# Designing a minibinder against the Pam3 baseplate plug gp18 domain

Target, a cyanophage baseplate Pam3 plug gp18 domain-containing protein from Enterobacterales: MIYEIPVSTEEIQEQSFSLFNMNLRFTLYFNTVSNGWQFDLLDTNIDQYIAQMYGLTVNSPALITKNLPFVIMMSDSSGFGLNSVRRIELGNRLKIYFVDKEVWREAIRETT

Starting design, a 90-residue minibinder: SKLEMIKELMKQMGGQNPEYMERFDEFIEWVYRGDEEEDDDDDDDEEKEFRRRFRRKLEEMETFQDMLMFYEEANRRFMRAFGRELREQQ

Backbone model:
């Protein structure tokens, strides 16, 4: 199961939602030094951060090292795998998804 | 250790695409984590098996570039699976 997060070009944006039987608060920041997007992710049931100031890159899923039911992925809709260079790309060329971790596990199971 | 060698090489190369190299560094650390911490108390046996398999693959590789290409291939496979899953949801 894949869930697209509705995002905009705002330098700071925040959403709360329930996905994968978790209650989450997802905050995105544009970092003007790196020209990249970073996020905080809070588990609101226990008031604990899963991640803070965690960078997003295209085609490299975030949080694979955590024991979570999902990974977070920023995709480039052009298909060329181009990372962020401008703030205005989020919500346009760049999309953000929460992806069932089993999709990732099955994909990598055969790389051996 | 191979982990220490890998991390030293990543410091030398990290200036070109720092966020991607940071994700690769986290992948490497995750792959080598489990042996030192026997009670991964949240432990998912499937997760430990994935890490062990990846570790065996990385130990077979001779160069840093081979390890980086392996990570890139894993990411490409994920992107294909993502595309399939997304189409099937629509």
């Amino acid at each position: 199961m894949i869930y697209e997060i509705p995002v905009s070009t705002e330098e700071i944006q925040e959403q709360s939602f329930s996905l994968f039987n978790m209650n989450l608060r997802f905050t995105l920041y544009f970092n003007t030094v790196s020209n990249g997007w970073q996020f905080d992710l809070l588990d609101t049931n226990i008031d604990q951060y899963i991640a803070q100031m965690y960078g997003l890159t295209v085609n490299s899923p975030a949080l694979i090292t955590k024991n979570l039911p999902f990974v977070i992925m920023m995709s480039d809709s052009s298909g060329f795998g181009l990372n962020s260079v401008r703030r205005i790309e989020l919500g346009n060329r760049l999309k953000i998804y929460f992806v069932d971790k089993e999709v990732w596990r099955e994909a990598i199971r055969e790389t051996t | 250790s191979k982990l220490e060698m890998i991390k030293e090489l990543m410091k030398q190369m990290g200036g070109q695409n720092p966020e991607y190299m940071e994700r690769f560094d986290e992948f490497i650390e995750w792959v080598y984590r489990g042996d030192e911490e026997e009670d991964d108390d949240d432990d998912d046996d499937e997760e430990k098996e994935f890490r062990r398999r990846f570790r065996r693959k990385l130990e077979e590789m001779e160069t840093f570039q081979d390890m980086l290409m392996f990570y890139e291939e894993a990411n490409r496979r994920f992107m294909r699976a993502f595309g399939r899953e997304l189409r099937e949801q629509q």

The target site included a helical stretch from Val103 to Glu110, its Thr111–Thr112 tail, a loop from Leu56 to Thr65, and strand residues such as Ile2, Tyr54, Met73 and Val99. The binder faced it with helices 2, 4 and 5.

Every structure and binding outcome here was computed, not measured. Each variant was compared with the reference, the best design up to that point.

## 1. F27Y

Predicted affinity fell sharply with F27Y. Binder Phe27 had rested against target Ile64, and the variant could not be placed reliably. The added hydroxyl may have been poorly accommodated in this nonpolar spot.

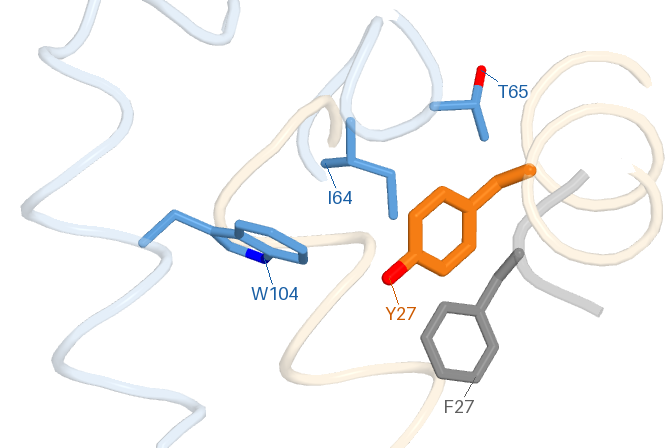
F27Y, laid onto the reference pose near target Ile64, Thr65 and Trp104, with the old side chain gray, the new one orange and target residues blue. Each close-up shows one of several predicted models, with close polar atoms joined by dashes; a bond that most other predictions lack is treated as absent in the text.

## 2. E19Y and R77N

Together, E19Y and R77N increased predicted affinity. Binder Glu19 had only grazed the target, whereas Tyr19 hydrogen-bonded to target Ser34 and lay across Gly36, Gln38, Gly55 and Leu56. Glycines leave backbone exposed, which can suit a flat ring. Binder Asn77 kept the contact with target Ala107, reached Glu110 and hydrogen-bonded to Thr111. Either substitution could have supplied the gain, and both entered the reference.

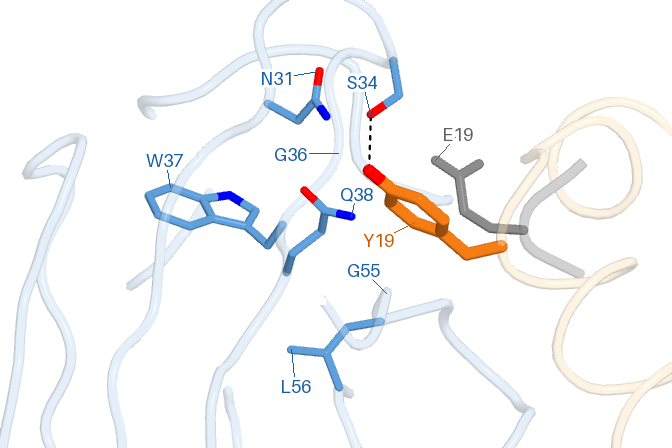
E19Y beside target Ser34, Gly36, Gln38, Gly55 and Leu56.

## 3. E47V and R84Y

The pair E47V and R84Y left predicted affinity essentially unchanged, and the reference stayed. Binder position 47 gave up salt bridges to target Lys101 and Arg105, and position 84 gave up one to target Glu110. These charge pairs appeared dispensable, although new binder contacts with target Ile64 and Trp104 may have compensated.

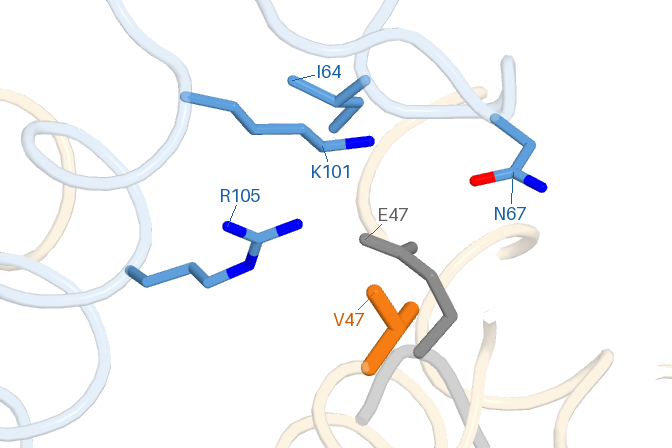
E47V near target Lys101 and Arg105.

## 4. E85F

E85F was computed to be strongly unfavorable. Binder Glu85 had lain against target Ile2 and Val103, but with phenylalanine no dependable complex emerged. Despite those hydrophobic neighbors, a rigid ring may have fitted less well than a flexible chain with a polar tip.

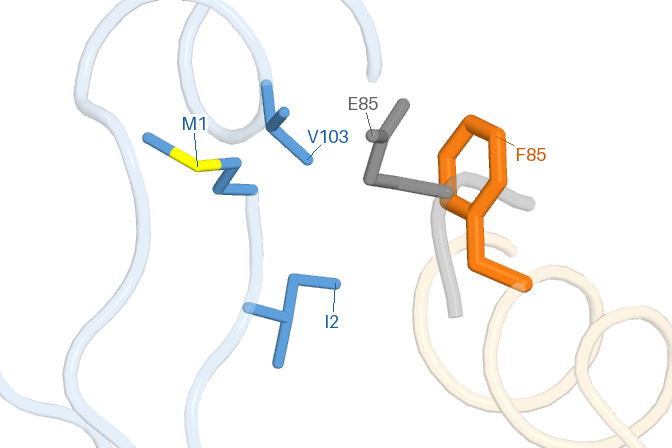
E85F near target Met1, Ile2 and Val103.

## 5. F78W and Q89L

The variant carrying F78W and Q89L was inferior by the score. Binder Phe78 had occupied a hydrophobic pocket of target Pro61, Val71, Met73, Val99, Val103 and Trp104; the larger tryptophan missed Val71. Binder Leu89 still touched target Ile2 but lost the hydrogen bond to its backbone and the contact with Met1. Either loss could have mattered.

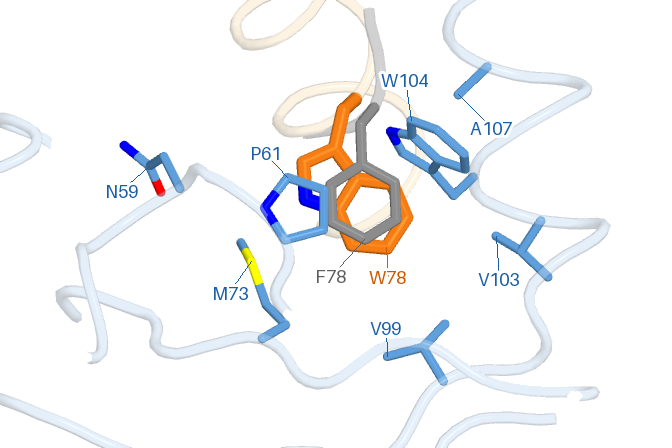
F78W among target Pro61, Met73, Val99, Val103 and Trp104.

## 6. R53W and F78D

R53W with F78D was predicted to diminish binding greatly, and the model found no convincing arrangement. Binder Arg53 had hydrogen-bonded to target Thr112, while Phe78 had filled the pocket. Burying aspartate among nonpolar groups is costly, making F78D a plausible cause, though it was not tested alone.

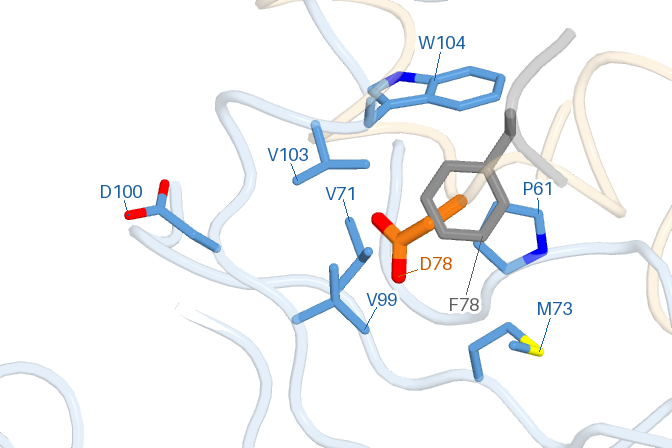
F78D, laid onto the reference pose among target Pro61, Val71, Met73, Val99 and Trp104.

## 7. Y20S and F50K

Predicted affinity dropped steeply with Y20S and F50K. Binder Tyr20 had touched target Thr57 and Ser60, where serine made no lasting contact. Binder Lys50 gave up the ring's contacts with target Arg105 and Ile108 and brought positive charge close to Arg109. Lost packing and repulsion may both have contributed.

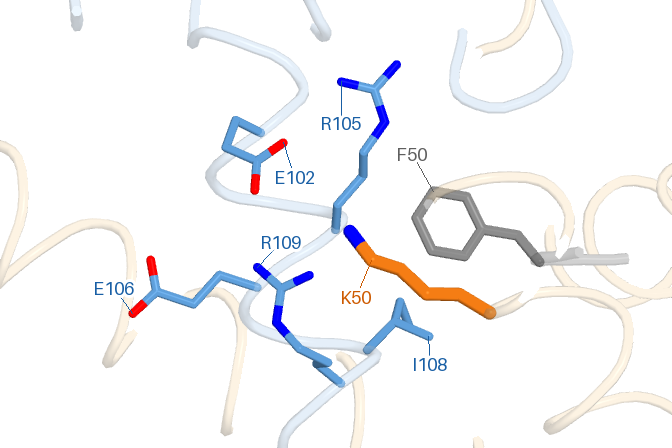
F50K near target Arg105, Ile108 and Arg109.

## 8. E26Y and F78L

A large decrease in predicted affinity followed E26Y and F78L. Binder Tyr26 remained against target Tyr54 but lacked glutamate's hydrogen bond to it. Binder Leu78 gained target Ala107 while losing Val71, Val99 and Val103. The smaller side chain may have underfilled the pocket, although its share of the penalty was unresolved.

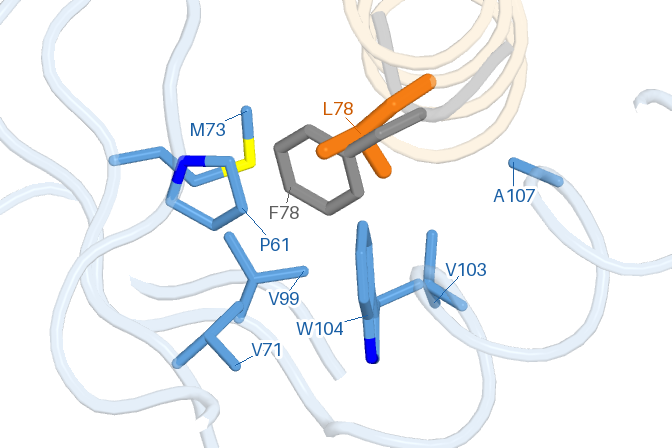
F78L with target Pro61, Val71, Met73, Val99, Val103, Trp104 and Ala107.

## 9. E73G and E85D

E73G plus E85D proved far inferior by the score. Binder position 73 lost target Thr111, and the shorter Asp85 no longer held steady contact with target Ile2 or Val103. Reach may have mattered as well as charge, and glycine could also have destabilized helix 5.

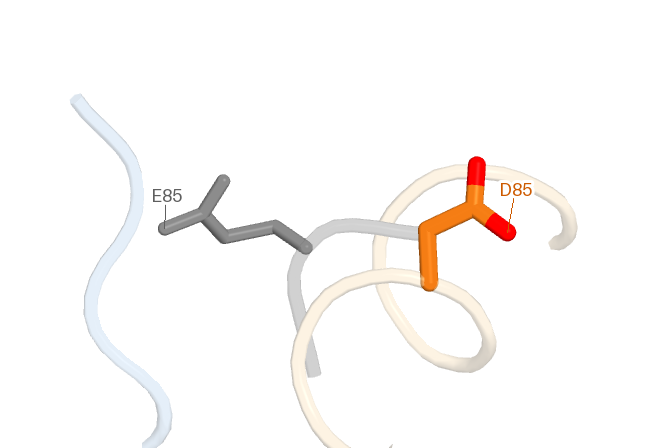
E85D, with the old binder laid onto the new pose and no target residue close enough to draw.

## 10. A81L

Predicted affinity decreased with A81L. Binder Ala81 had only skimmed the target, while leucine pressed against target Glu106, Ala107 and Glu110. However, binder Arg84 lost its salt bridge to target Glu110, and binder Glu85 lost target Val103. The extra bulk probably disturbed neighboring interactions.

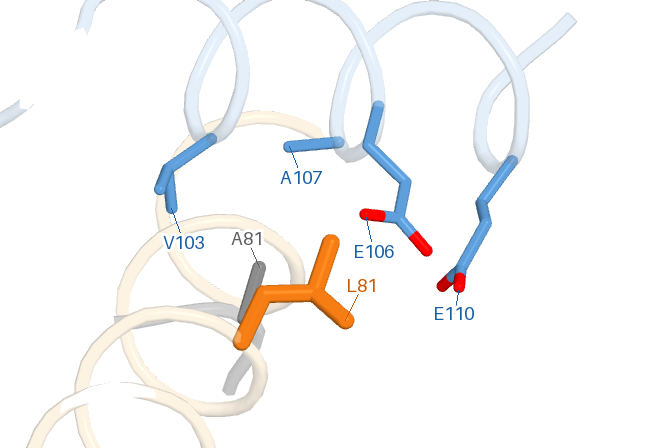
A81L beside target Val103, Glu106, Ala107 and Glu110.

## 11. M10F and Y19V

M10F and Y19V were computed to be about neutral, so neither was kept. Binder position 10 made no persistent contact either way. Binder Val19 lost the hydrogen bond to target Ser34 but touched Gly55, Leu56 and Thr57, and binder Asn17 gained a hydrogen bond to target Thr57. Tyrosine therefore seemed replaceable at position 19.

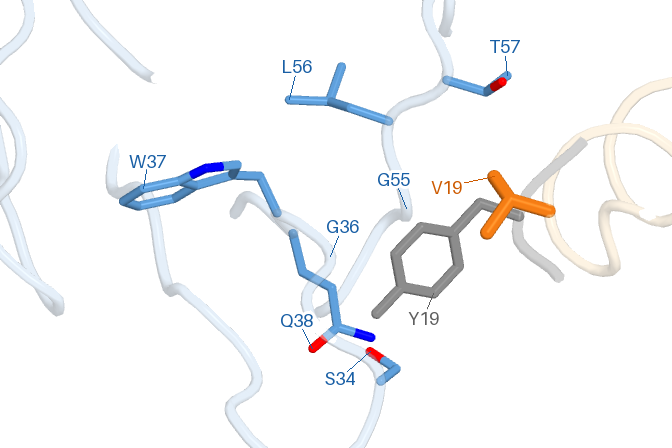
Y19V near target Ser34, Gly55, Leu56 and Thr57.

## 12. R23V and E26F

R23V combined with E26F was predicted to diminish binding. Binder Arg23 and Glu26 had both hydrogen-bonded to target Tyr54, and Arg23 also to the Gly55 backbone. In a shifted pose, binder Val23 lost contact and Phe26 met target Ile64 and Trp104. The new hydrophobic contacts apparently did not repay the lost polar ones.

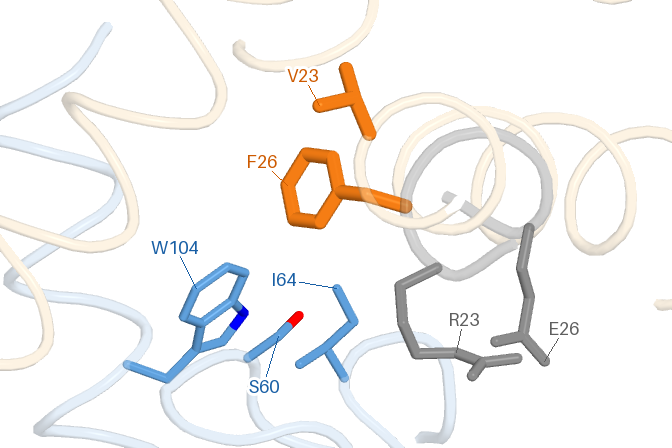
R23V and E26F near target Ser60, Ile64 and Trp104, with the old binder laid onto the new pose.

## 13. R23L and D43H

With R23L and D43H, predicted affinity fell. Binder Leu23 stayed against target Tyr54 but could not reproduce arginine's hydrogen bonds. Binder loop position 43 only brushed target Asn67 before and after, which made position 23 the likelier cause.

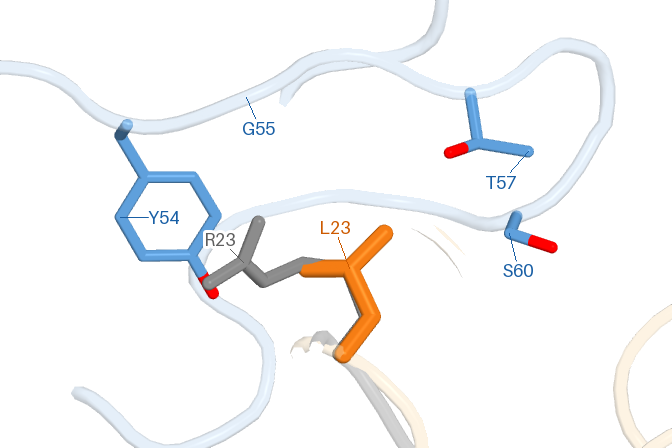
R23L near target Tyr54, Gly55, Thr57 and Ser60.

## 14. K57Y and E85Q

K57Y and E85Q were jointly computed to be unfavorable. Binder position 57 still touched target Thr112, and position 85 still touched target Ile2 and Val103. Elsewhere, binder Glu47 lost its salt bridge to target Lys101, and binder Phe50 lost target Arg105. The substituted residues' own contacts did not explain the decline.

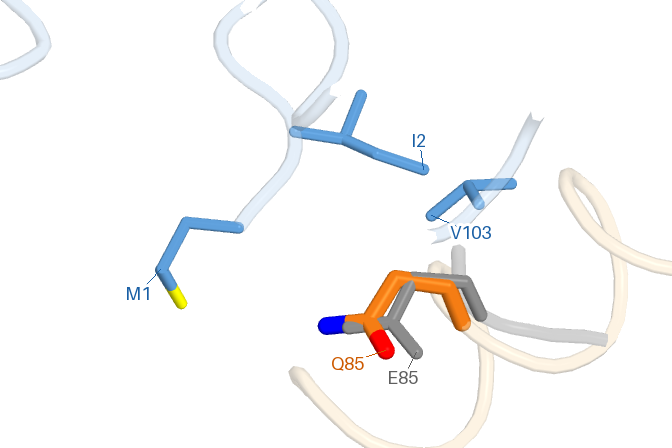
E85Q beside target Met1, Ile2 and Val103.

## 15. F82H

Predicted affinity decreased markedly with F82H. Binder Phe82 had covered target Ile2, Met73, Tyr97 and Val99. Histidine kept only Ile2 of these and met Ala107 as the pose moved. Its smaller, more polar ring probably suited this hydrophobic patch poorly.

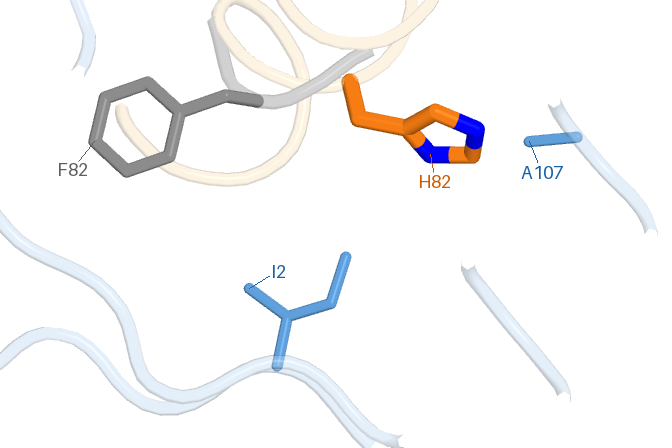
F82H near target Ile2 and Ala107, with the old binder laid onto the new pose.

## 16. F50H

Predicted affinity rose with F50H, which joined the reference. Binder His50 kept target Ile108 and exchanged Arg105 for Arg109. A polar, mostly uncharged ring may have suited this arginine-rich surface without the repulsion expected of lysine.

The gain could also have been indirect, because helix 2 changed its contacts. Binder Glu26 traded its hydrogen bond with target Tyr54 for one to the Leu63 backbone, and binder Glu22 bonded to the target's Gly55 backbone.

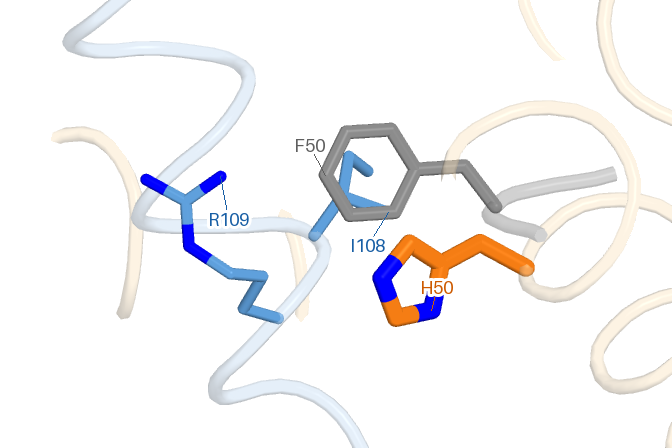
F50H beside target Ile108 and Arg109, with the old binder laid onto the new pose.

## 17. Y71D and R84G

Y71D with R84G was computed to be highly unfavorable, leaving the binder's placement uncertain. Binder Tyr71 had hydrogen-bonded to target Ser60, and binder Arg84 had formed salt bridges with target Glu106 and Glu110. Since replacing Arg84 was tolerated in variant 3, the aspartate or a glycine-weakened helix seemed likelier culprits than the lost charge.

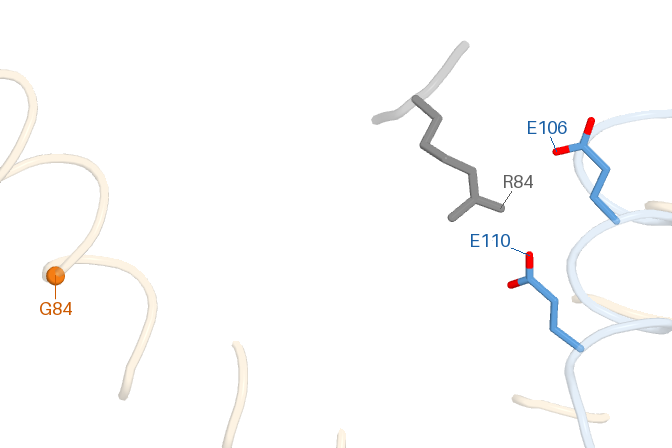
R84G, laid onto the reference pose near target Glu106 and Glu110.

## 18. Y20F

Predicted affinity held roughly steady with Y20F, and the reference was retained. Both rings at binder position 20 lay against target Thr57, suggesting that the hydroxyl contributed little. Binder Tyr71 also lost its hydrogen bond to target Ser60 without an evident net cost.

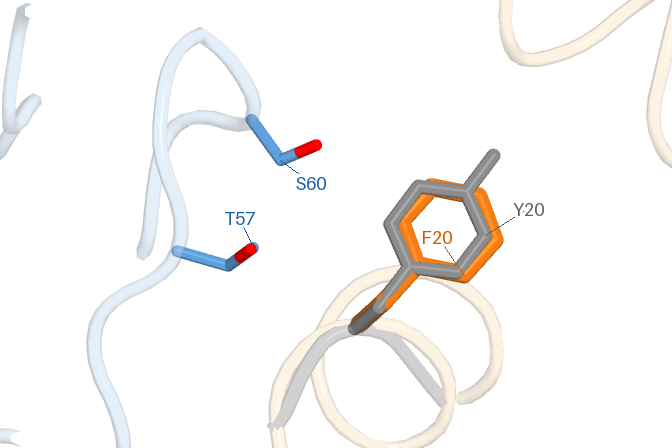
Y20F near target Thr57 and Ser60.

## 19. Y20T and Q89I

Y20T and Q89I were predicted to diminish binding severely. Binder Thr20 scarcely reached target Thr57, and binder Ile89 lost target Met1 and Ile2, including the backbone hydrogen bond. Binder Glu22 and Glu26 also lost hydrogen bonds to the target backbone. Either substitution could have loosened the interface.

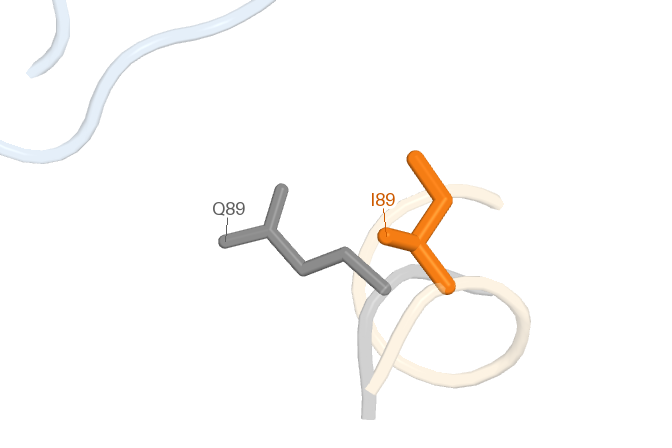
Q89I, with the old binder laid onto the new pose and no target residue close enough to draw.

## What the predictions favored

Variant 16 was the best design overall, carrying E19Y, R77N and F50H. It was far superior to the start by the score, and its interface was modelled with confidence.

Final design: SKLEMIKELMKQMGGQNPYYMERFDEFIEWVYRGDEEEDDDDDDDEEKEHRRRFRRKLEEMETFQDMLMFYEEANRNFMRAFGRELREQQ

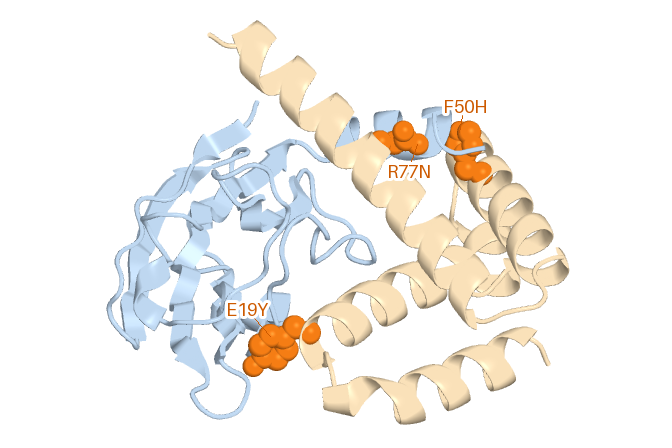
The final complex, with the target pale blue, the binder pale orange and side chains that differ from the start as orange spheres.

The predictions favored phenylalanine at binder positions 27, 78 and 82, against the hydrophobic surface that included target Ile2, Ile64, Met73, Val99 and Trp104. Single substitutions supported this at 27 and 82, while the evidence at 78 came from pairs.

Around that core, they favored binder side chains with reach and hydrogen-bonding ability: Arg23 and Glu26 toward the target's Gly55–Thr65 stretch, and Glu85 and Gln89 toward its N-terminus. The binder also did best with an aromatic ring at 20, a small residue at 81 and histidine at 50, beside target Ile108 and Arg109. Binder Tyr19 and Asn77 helped as a pair, although position 19 also tolerated valine.

The changes to avoid, according to the predictions, were added polarity in the hydrophobic core, extra bulk at binder positions 81 and 85, and nonpolar replacements for the hydrogen-bonding residues at 23, 26 and 89. Lysine near target Arg109 and glycine within binder helix 5 were also suspect, though each appeared only alongside another substitution.